Substitutions in a minibinder against a tail assembly chaperone

Our target is a tail assembly chaperone protein from unclassified Caudoviricetes, possibly just one domain of it.

Target sequence: MGIGLGEVEIKLMNAAGELQPVTLKPSLRATKLLSRNEGGLMATAQQIMNLNLDTFVRVIDLGVGFTEKGKEGLDQRVYDTGLAELSAPLVRFVHILINGGKPPKDSGEVDDEGEAGGNS

Starting binder: SKKELEKELKKLKKWYKEFTESYENFKKAARNFPNEEVRKEALRTFSDFYEQYTEEMEEAMKELEEELKR

Every structure and every change in binding here is a computational prediction, and none has been confirmed by measurement.

We begin with p.Glu18Lys, p.Phe33His and p.Glu41Arg together, probably far looser than the starting design, our current lead. In that design, Glu18 in helix 1 makes a backbone hydrogen bond with target Gln46, Phe33 in the loop rests on target Ala84, and Glu41 in helix 2 forms a salt bridge with target Arg92. The candidate has no reliable pose. Facing arginine with arginine could be repulsive, but we cannot single out that substitution.

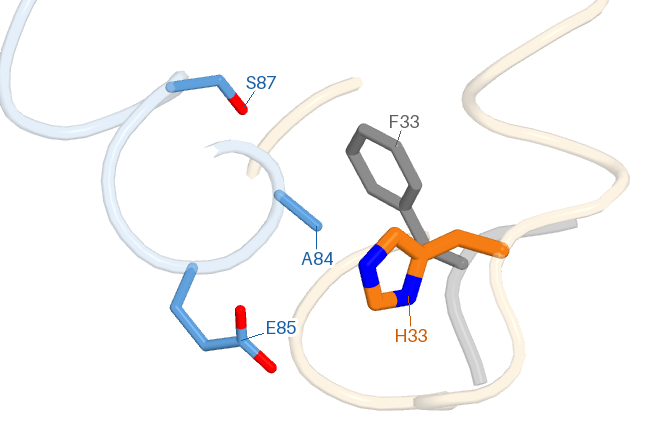
Here is p.Phe33His, laid onto the earlier pose near target Ala84, Glu85 and Ser87, with the old side chain gray, the new one orange and the target's residues blue. Dashes in these pictures mark polar contacts in a single prediction; the discussion ignores those that don't recur across predictions.

Here's what p.Phe26Asn, p.Glu41Gln and p.Asp48Tyr do: they lower predicted affinity. Phe26, in helix 1, lies against target Met49, Leu51 and Ser87; asparagine keeps only Met49 and adds a hydrogen bond to target Asn50. Gln41 loses the salt bridge. Tyr48 reaches target His95 and the stretch from Pro104 to Ser107, but that apparently does not make up for the losses.

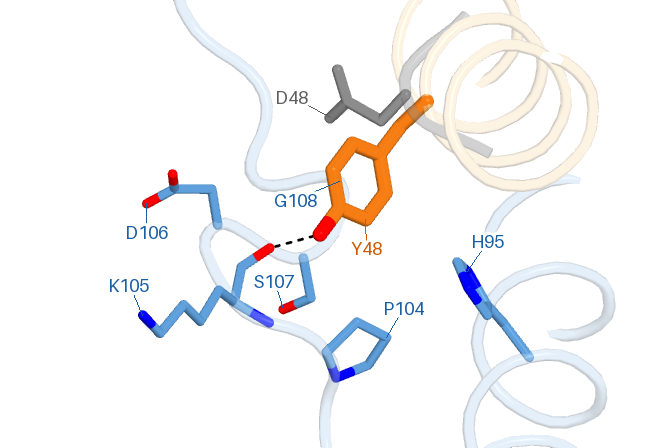
We see p.Asp48Tyr, with the old binder laid onto the new pose, near target His95 and Pro104 through Gly108.

The combination of p.Phe33Met, p.Phe46Gln and p.Phe49Ser is likely very detrimental to binding. In helix 2 of the current lead, Phe46 meets target Ile48, Met49, Ser87 and Val91, while Phe49 meets Ala45, Val91, His95 and Ile98. The candidate cannot be placed with confidence, plausibly because polar side chains now face a largely hydrophobic surface.

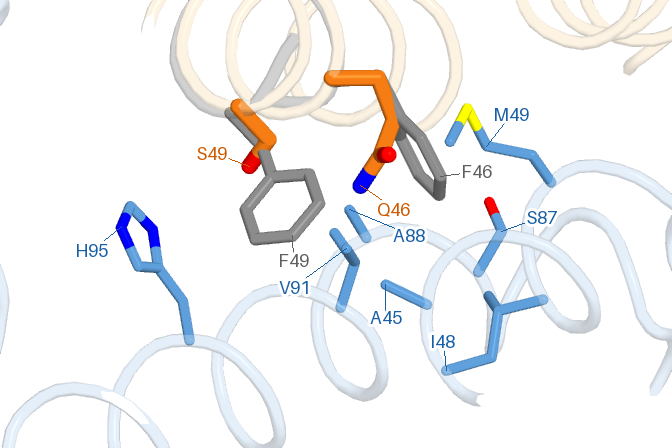
We see p.Phe46Gln and p.Phe49Ser, laid onto the earlier pose, near target Ile48, Met49, Val91 and His95.

Now p.Gln52Tyr, which is probably tighter than the current lead. Gln52, in helix 2, hydrogen-bonds to target His95. Tyrosine lays its ring against that histidine instead, and the binder's neighboring Tyr53 gains both packing and a hydrogen bond there. Aromatic company seems to suit His95. This candidate becomes the current lead, and Tyr52 carries forward.

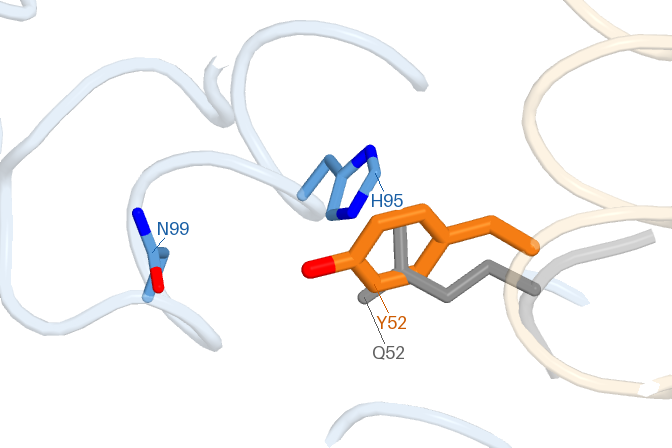
We see p.Gln52Tyr beside target His95 and Asn99.

Here's what p.Phe19His does: it sharply lowers predicted affinity. Phe19, in helix 1, nestles against target Met42, Gln46 and Met49, whereas histidine only grazes them. A smaller, more polar ring is presumably a poor partner for methionines.

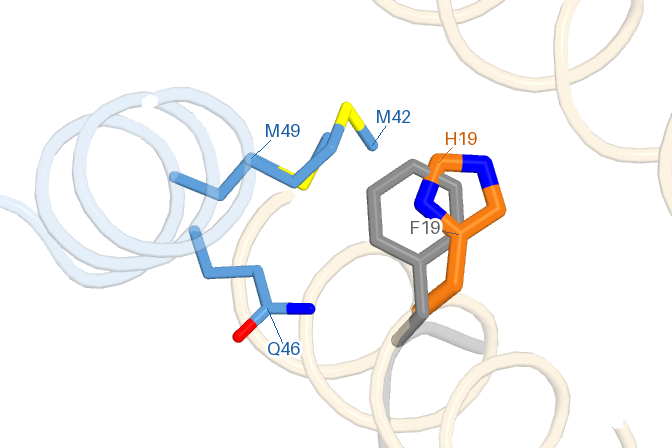
We see p.Phe19His near target Met42, Gln46 and Met49.

Together, p.Phe33Tyr, p.Phe46Ala and p.Tyr53Phe are likely to be very damaging to binding. Tyr33 adds a hydrogen bond to target Ser87, but Ala46 loses steady contact with the target. Phe53 keeps target Met42 while losing Ile98 and His95, including the hydrogen bond. The losses at either 46 or 53 could be responsible.

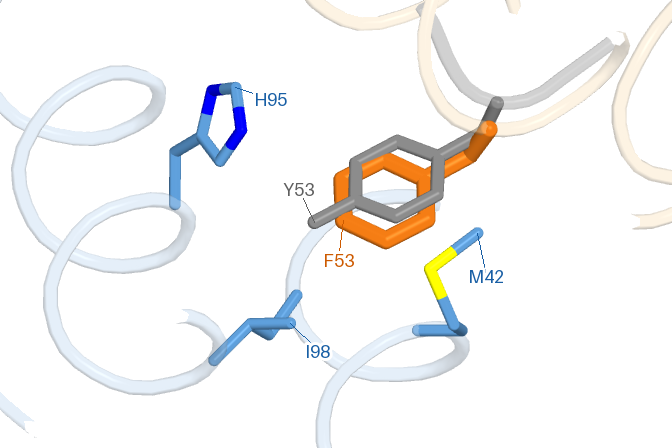
We see p.Tyr53Phe near target Met42, His95 and Ile98.

With p.Glu41Asp, binding is probably indistinguishable from the current lead. The shorter acid gives up contact with target Ala88 but keeps the salt bridge to Arg92, which also gains a hydrogen bond from binder Thr45. Charge seems to matter more than length here. We keep Glu41.

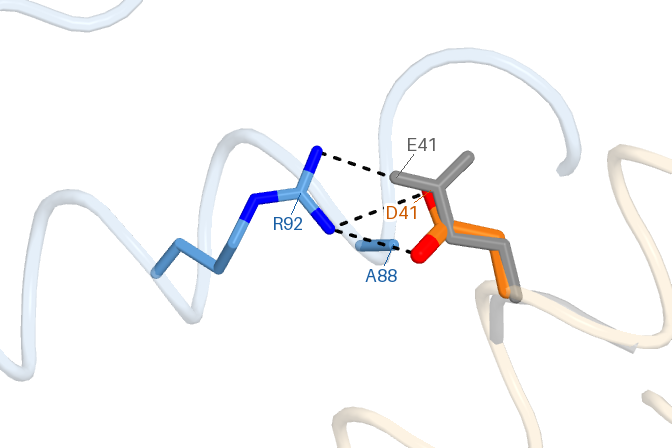
We see p.Glu41Asp beside target Ala88 and Arg92.

What does p.Phe49His do? It greatly lowers predicted affinity. Histidine stays against target Val91 and His95, even hydrogen-bonding to the latter, but loses Met42, Ala45, Met49 and Ile98. The new polar bond appears to be a poor trade for that broad hydrophobic contact.

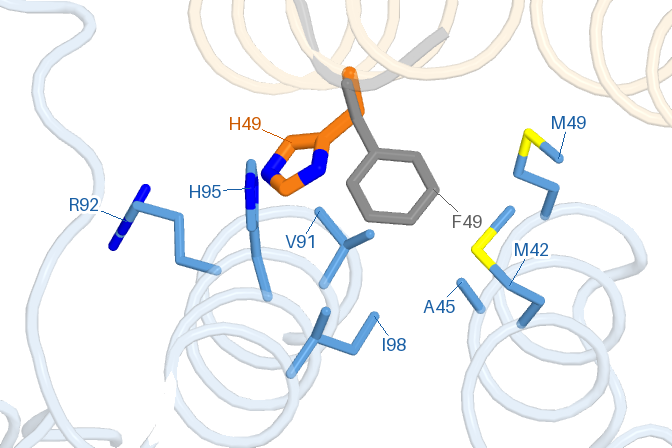
We see p.Phe49His among target Met42, Ala45, Met49, Val91, His95 and Ile98.

The set p.Glu41Asp, p.Ala42Val and p.Phe49Arg is likely to harm binding severely. No dependable pose emerges. Asp41 is tolerated alone, so suspicion falls on the other two: valine adds bulk where Ala42 skims target Ser87 and Ala88, and arginine brings charge into the hydrophobic site of Phe49.

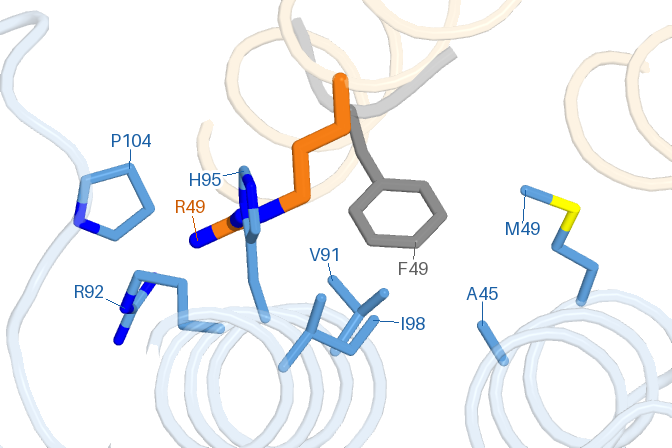
We see p.Phe49Arg, laid onto the earlier pose, near target Met49, Val91, Arg92 and His95.

Next is p.Val38His, probably much looser than the current lead. Val38, early in helix 2, fits against target Ala84 and Glu85. Histidine merely brushes Glu85, and farther away the hydrogen bond from binder Tyr53 to target His95 disappears. A compact nonpolar side chain may simply seat this end of the helix better.

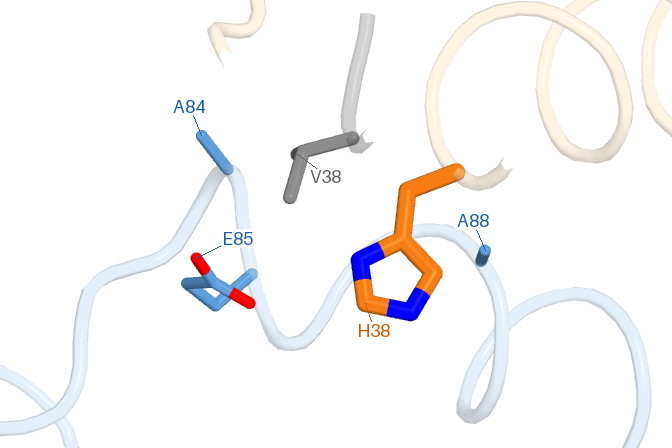
We see p.Val38His near target Ala84, Glu85 and Ala88.

Here's what p.Glu18Ser, p.Glu56Lys and p.Glu59Lys do: they raise predicted affinity. In the current lead, Glu18 hardly reaches target Gln46. Serine hydrogen-bonds to it, with a backbone bond as well, and binder Trp15 gains a hydrogen bond to the same glutamine. Positions 56 and 59, in helix 2, make no lasting target contact before or after. Serine offers the visible explanation, but the shift in charge may also contribute. All three carry forward in the new current lead.

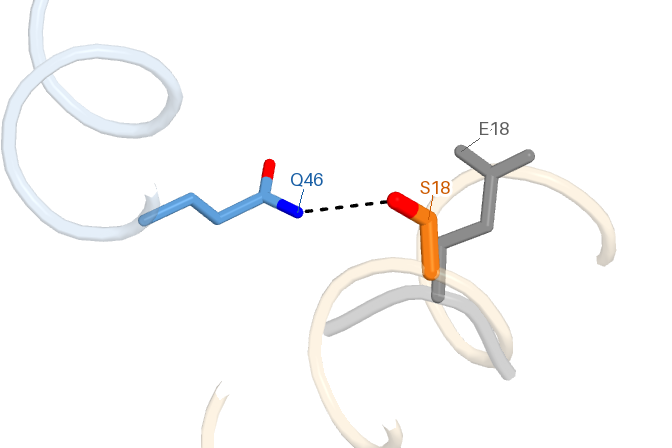
We see p.Glu18Ser beside target Gln46.

The substitution p.Glu41Phe is likely detrimental to binding. The ring still touches target Ala88 but cannot form the salt bridge with Arg92. Since aspartate is tolerated here, the missing negative charge is the natural explanation.

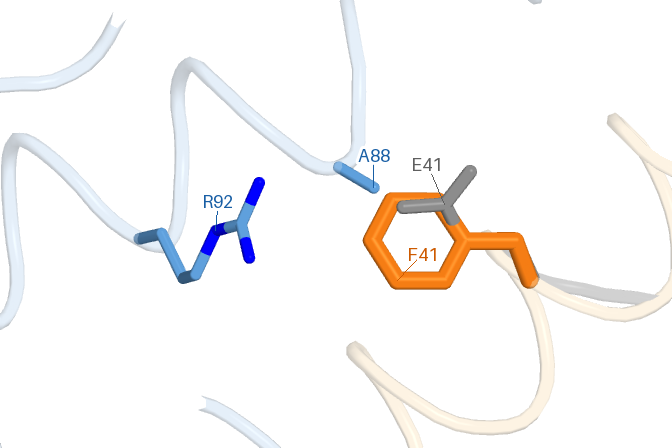
We see p.Glu41Phe beside target Ala88 and Arg92.

Taken together, p.Ser22Met, p.Phe33Leu and p.Ala42Met are probably far looser than the current lead. Ser22, in helix 1, sits against target Gln46 and Met49, hydrogen-bonding to the glutamine, and Phe33 covers target Leu51 and Ala84. The candidate has no trustworthy pose. Methionines replacing small residues may crowd the interface, though we cannot separate that from the loop change.

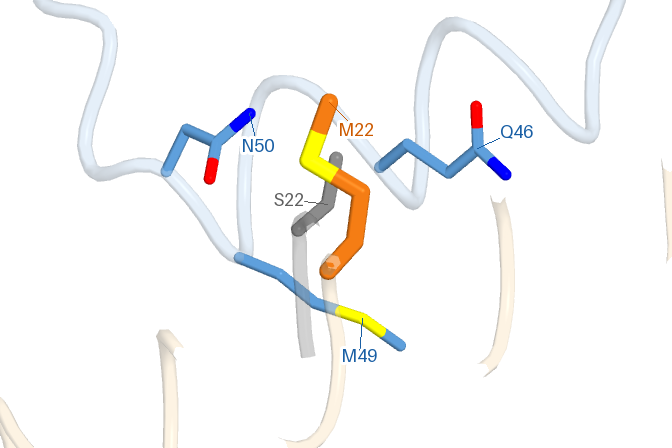
We see p.Ser22Met near target Gln46, Met49 and Asn50.

Here's what p.Trp15Asp, p.Phe19Leu and p.Ser22Ala do: they leave predicted affinity about the same. Asp15 loses tryptophan's contact with target Met42 and its hydrogen bond to Gln46. But Leu19 retains the partners of Phe19, Ala22 stays against target Gln46 and Met49 without its hydrogen bond, and binder Asn25 gains one to target Asn50. This suggests that position 19 needs hydrophobicity more than a ring. The current lead stays.

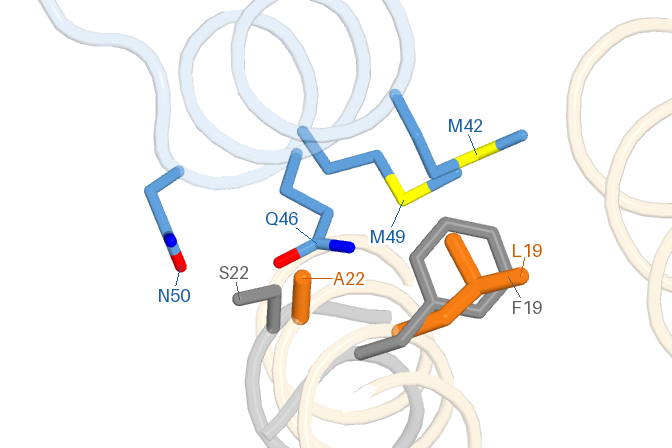
We see p.Phe19Leu and p.Ser22Ala near target Met42, Gln46, Met49 and Asn50.

The substitution p.Glu63Arg is likely neutral for binding. Neither side chain, late in helix 2, holds a contact with the target, which may be why reversing the charge matters so little. We keep Glu63.

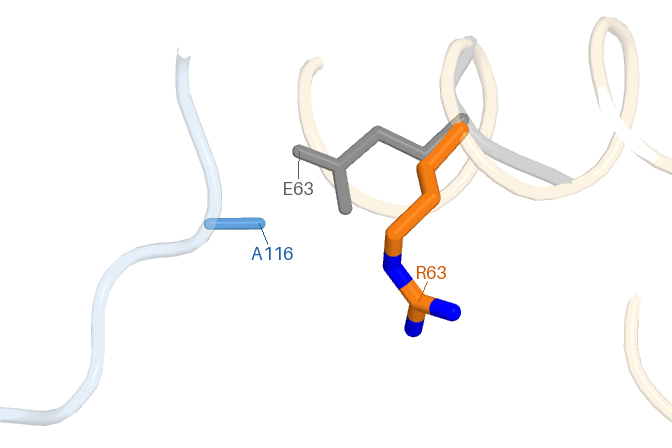
We see p.Glu63Arg, with the old binder laid onto the new pose, and target Ala116.

Now p.Phe26Leu, probably looser than the current lead. Leucine keeps target Met49 but loses Leu51 and Ser87, and new hydrogen bonds from binder Ser22 and Asn25 to target Asn50 do not appear to compensate. This position seems to need the reach of the ring.

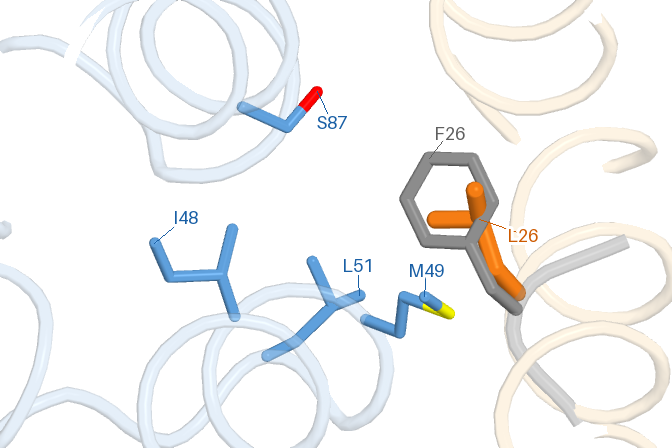
We see p.Phe26Leu near target Ile48, Met49, Leu51 and Ser87.

Here's what p.Trp15Thr, p.Tyr23Phe and p.Phe26Ile do: they lower predicted affinity a great deal. Thr15 and Phe23 both fall out of steady contact, where Tyr23 had touched target Met49. The binder shifts, and Ile26 meets target Met42 and Met49, leaving Leu51 and Ser87. Binder Phe46 and Phe49 each lose a partner too, so the damage seems spread over both helices.

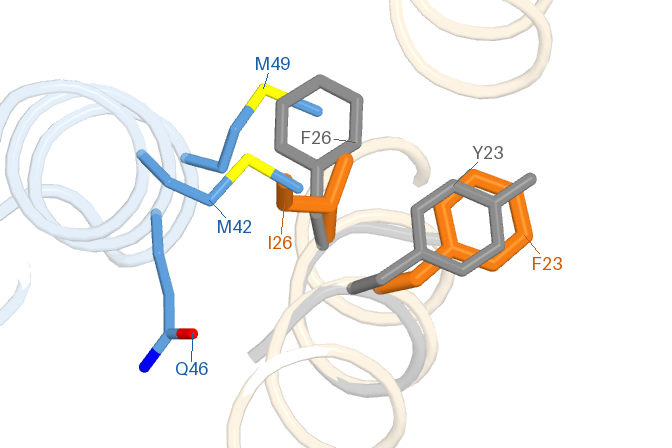
We see p.Phe26Ile and p.Tyr23Phe, with the old binder laid onto the new pose, near target Met42, Gln46 and Met49.

The substitution p.Met57Tyr is likely to make little difference to binding. Either side chain, in helix 2, only brushes target Met42. Binder Trp15 loses its hydrogen bond to target Gln46, at no evident cost. We keep Met57.

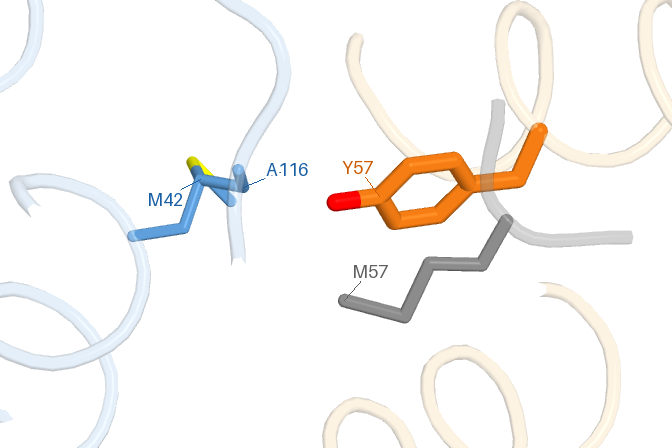
We see p.Met57Tyr with target Met42 and Ala116.

With p.Phe46Gln alone, binding is probably looser than the current lead. Glutamine hydrogen-bonds to target Ser87 and keeps Val91, but lets go of Ile48 and Met49. Despite some added contacts from other binder residues, a polar group again seems unable to replace hydrophobic coverage.

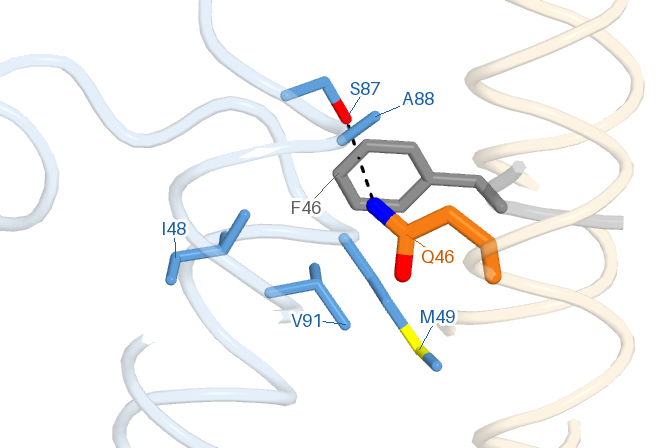
We see p.Phe46Gln among target Ile48, Met49, Ser87, Ala88 and Val91.

The best design overall therefore carries p.Glu18Ser, p.Gln52Tyr, p.Glu56Lys and p.Glu59Lys. It is predicted to bind far better than the starting design, with a confidently modelled interface.

Its sequence is: SKKELEKELKKLKKWYKSFTESYENFKKAARNFPNEEVRKEALRTFSDFYEYYTEKMEKAMKELEEELKR

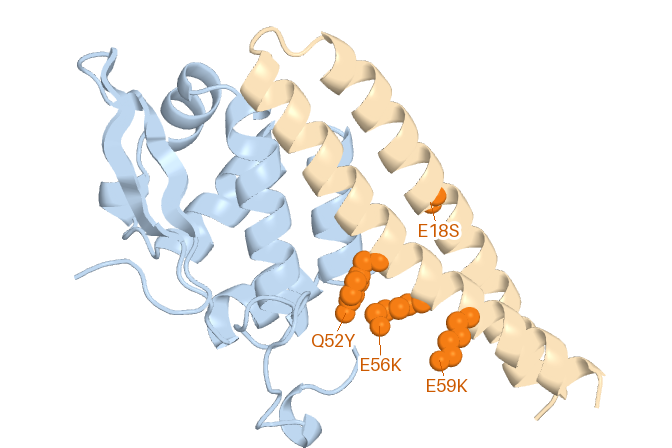
We see the whole final complex, with the target pale blue, the binder pale orange and the side chains that differ from the start as orange spheres.

So what does this target want? The predictions favor, above all, hydrophobic coverage of its Met42, Ile48, Met49, Leu51 and Val91. On the binder, that means phenylalanine at 26, 46 and 49, and a sizable hydrophobic residue at 19, where leucine is tolerated in the one combination tried. Compact Val38 suits target Ala84 and Glu85.

Around that core, the predictions favor an acid at binder position 41 for target Arg92, and tyrosines at 52 and 53 for target His95. Serine at 18, facing target Gln46, is favored in company with lysines at 56 and 59. Small residues at 22 and 42 and phenylalanine at 33 are the cautious choices, though those positions are only ever changed in combinations. Positions 57 and 63 look permissive. What the predictions warn against is removing the negative charge at 41, shrinking the ring at 26, putting histidine at 19 or 38, and trading broad hydrophobic contact at 46 or 49 for a hydrogen bond.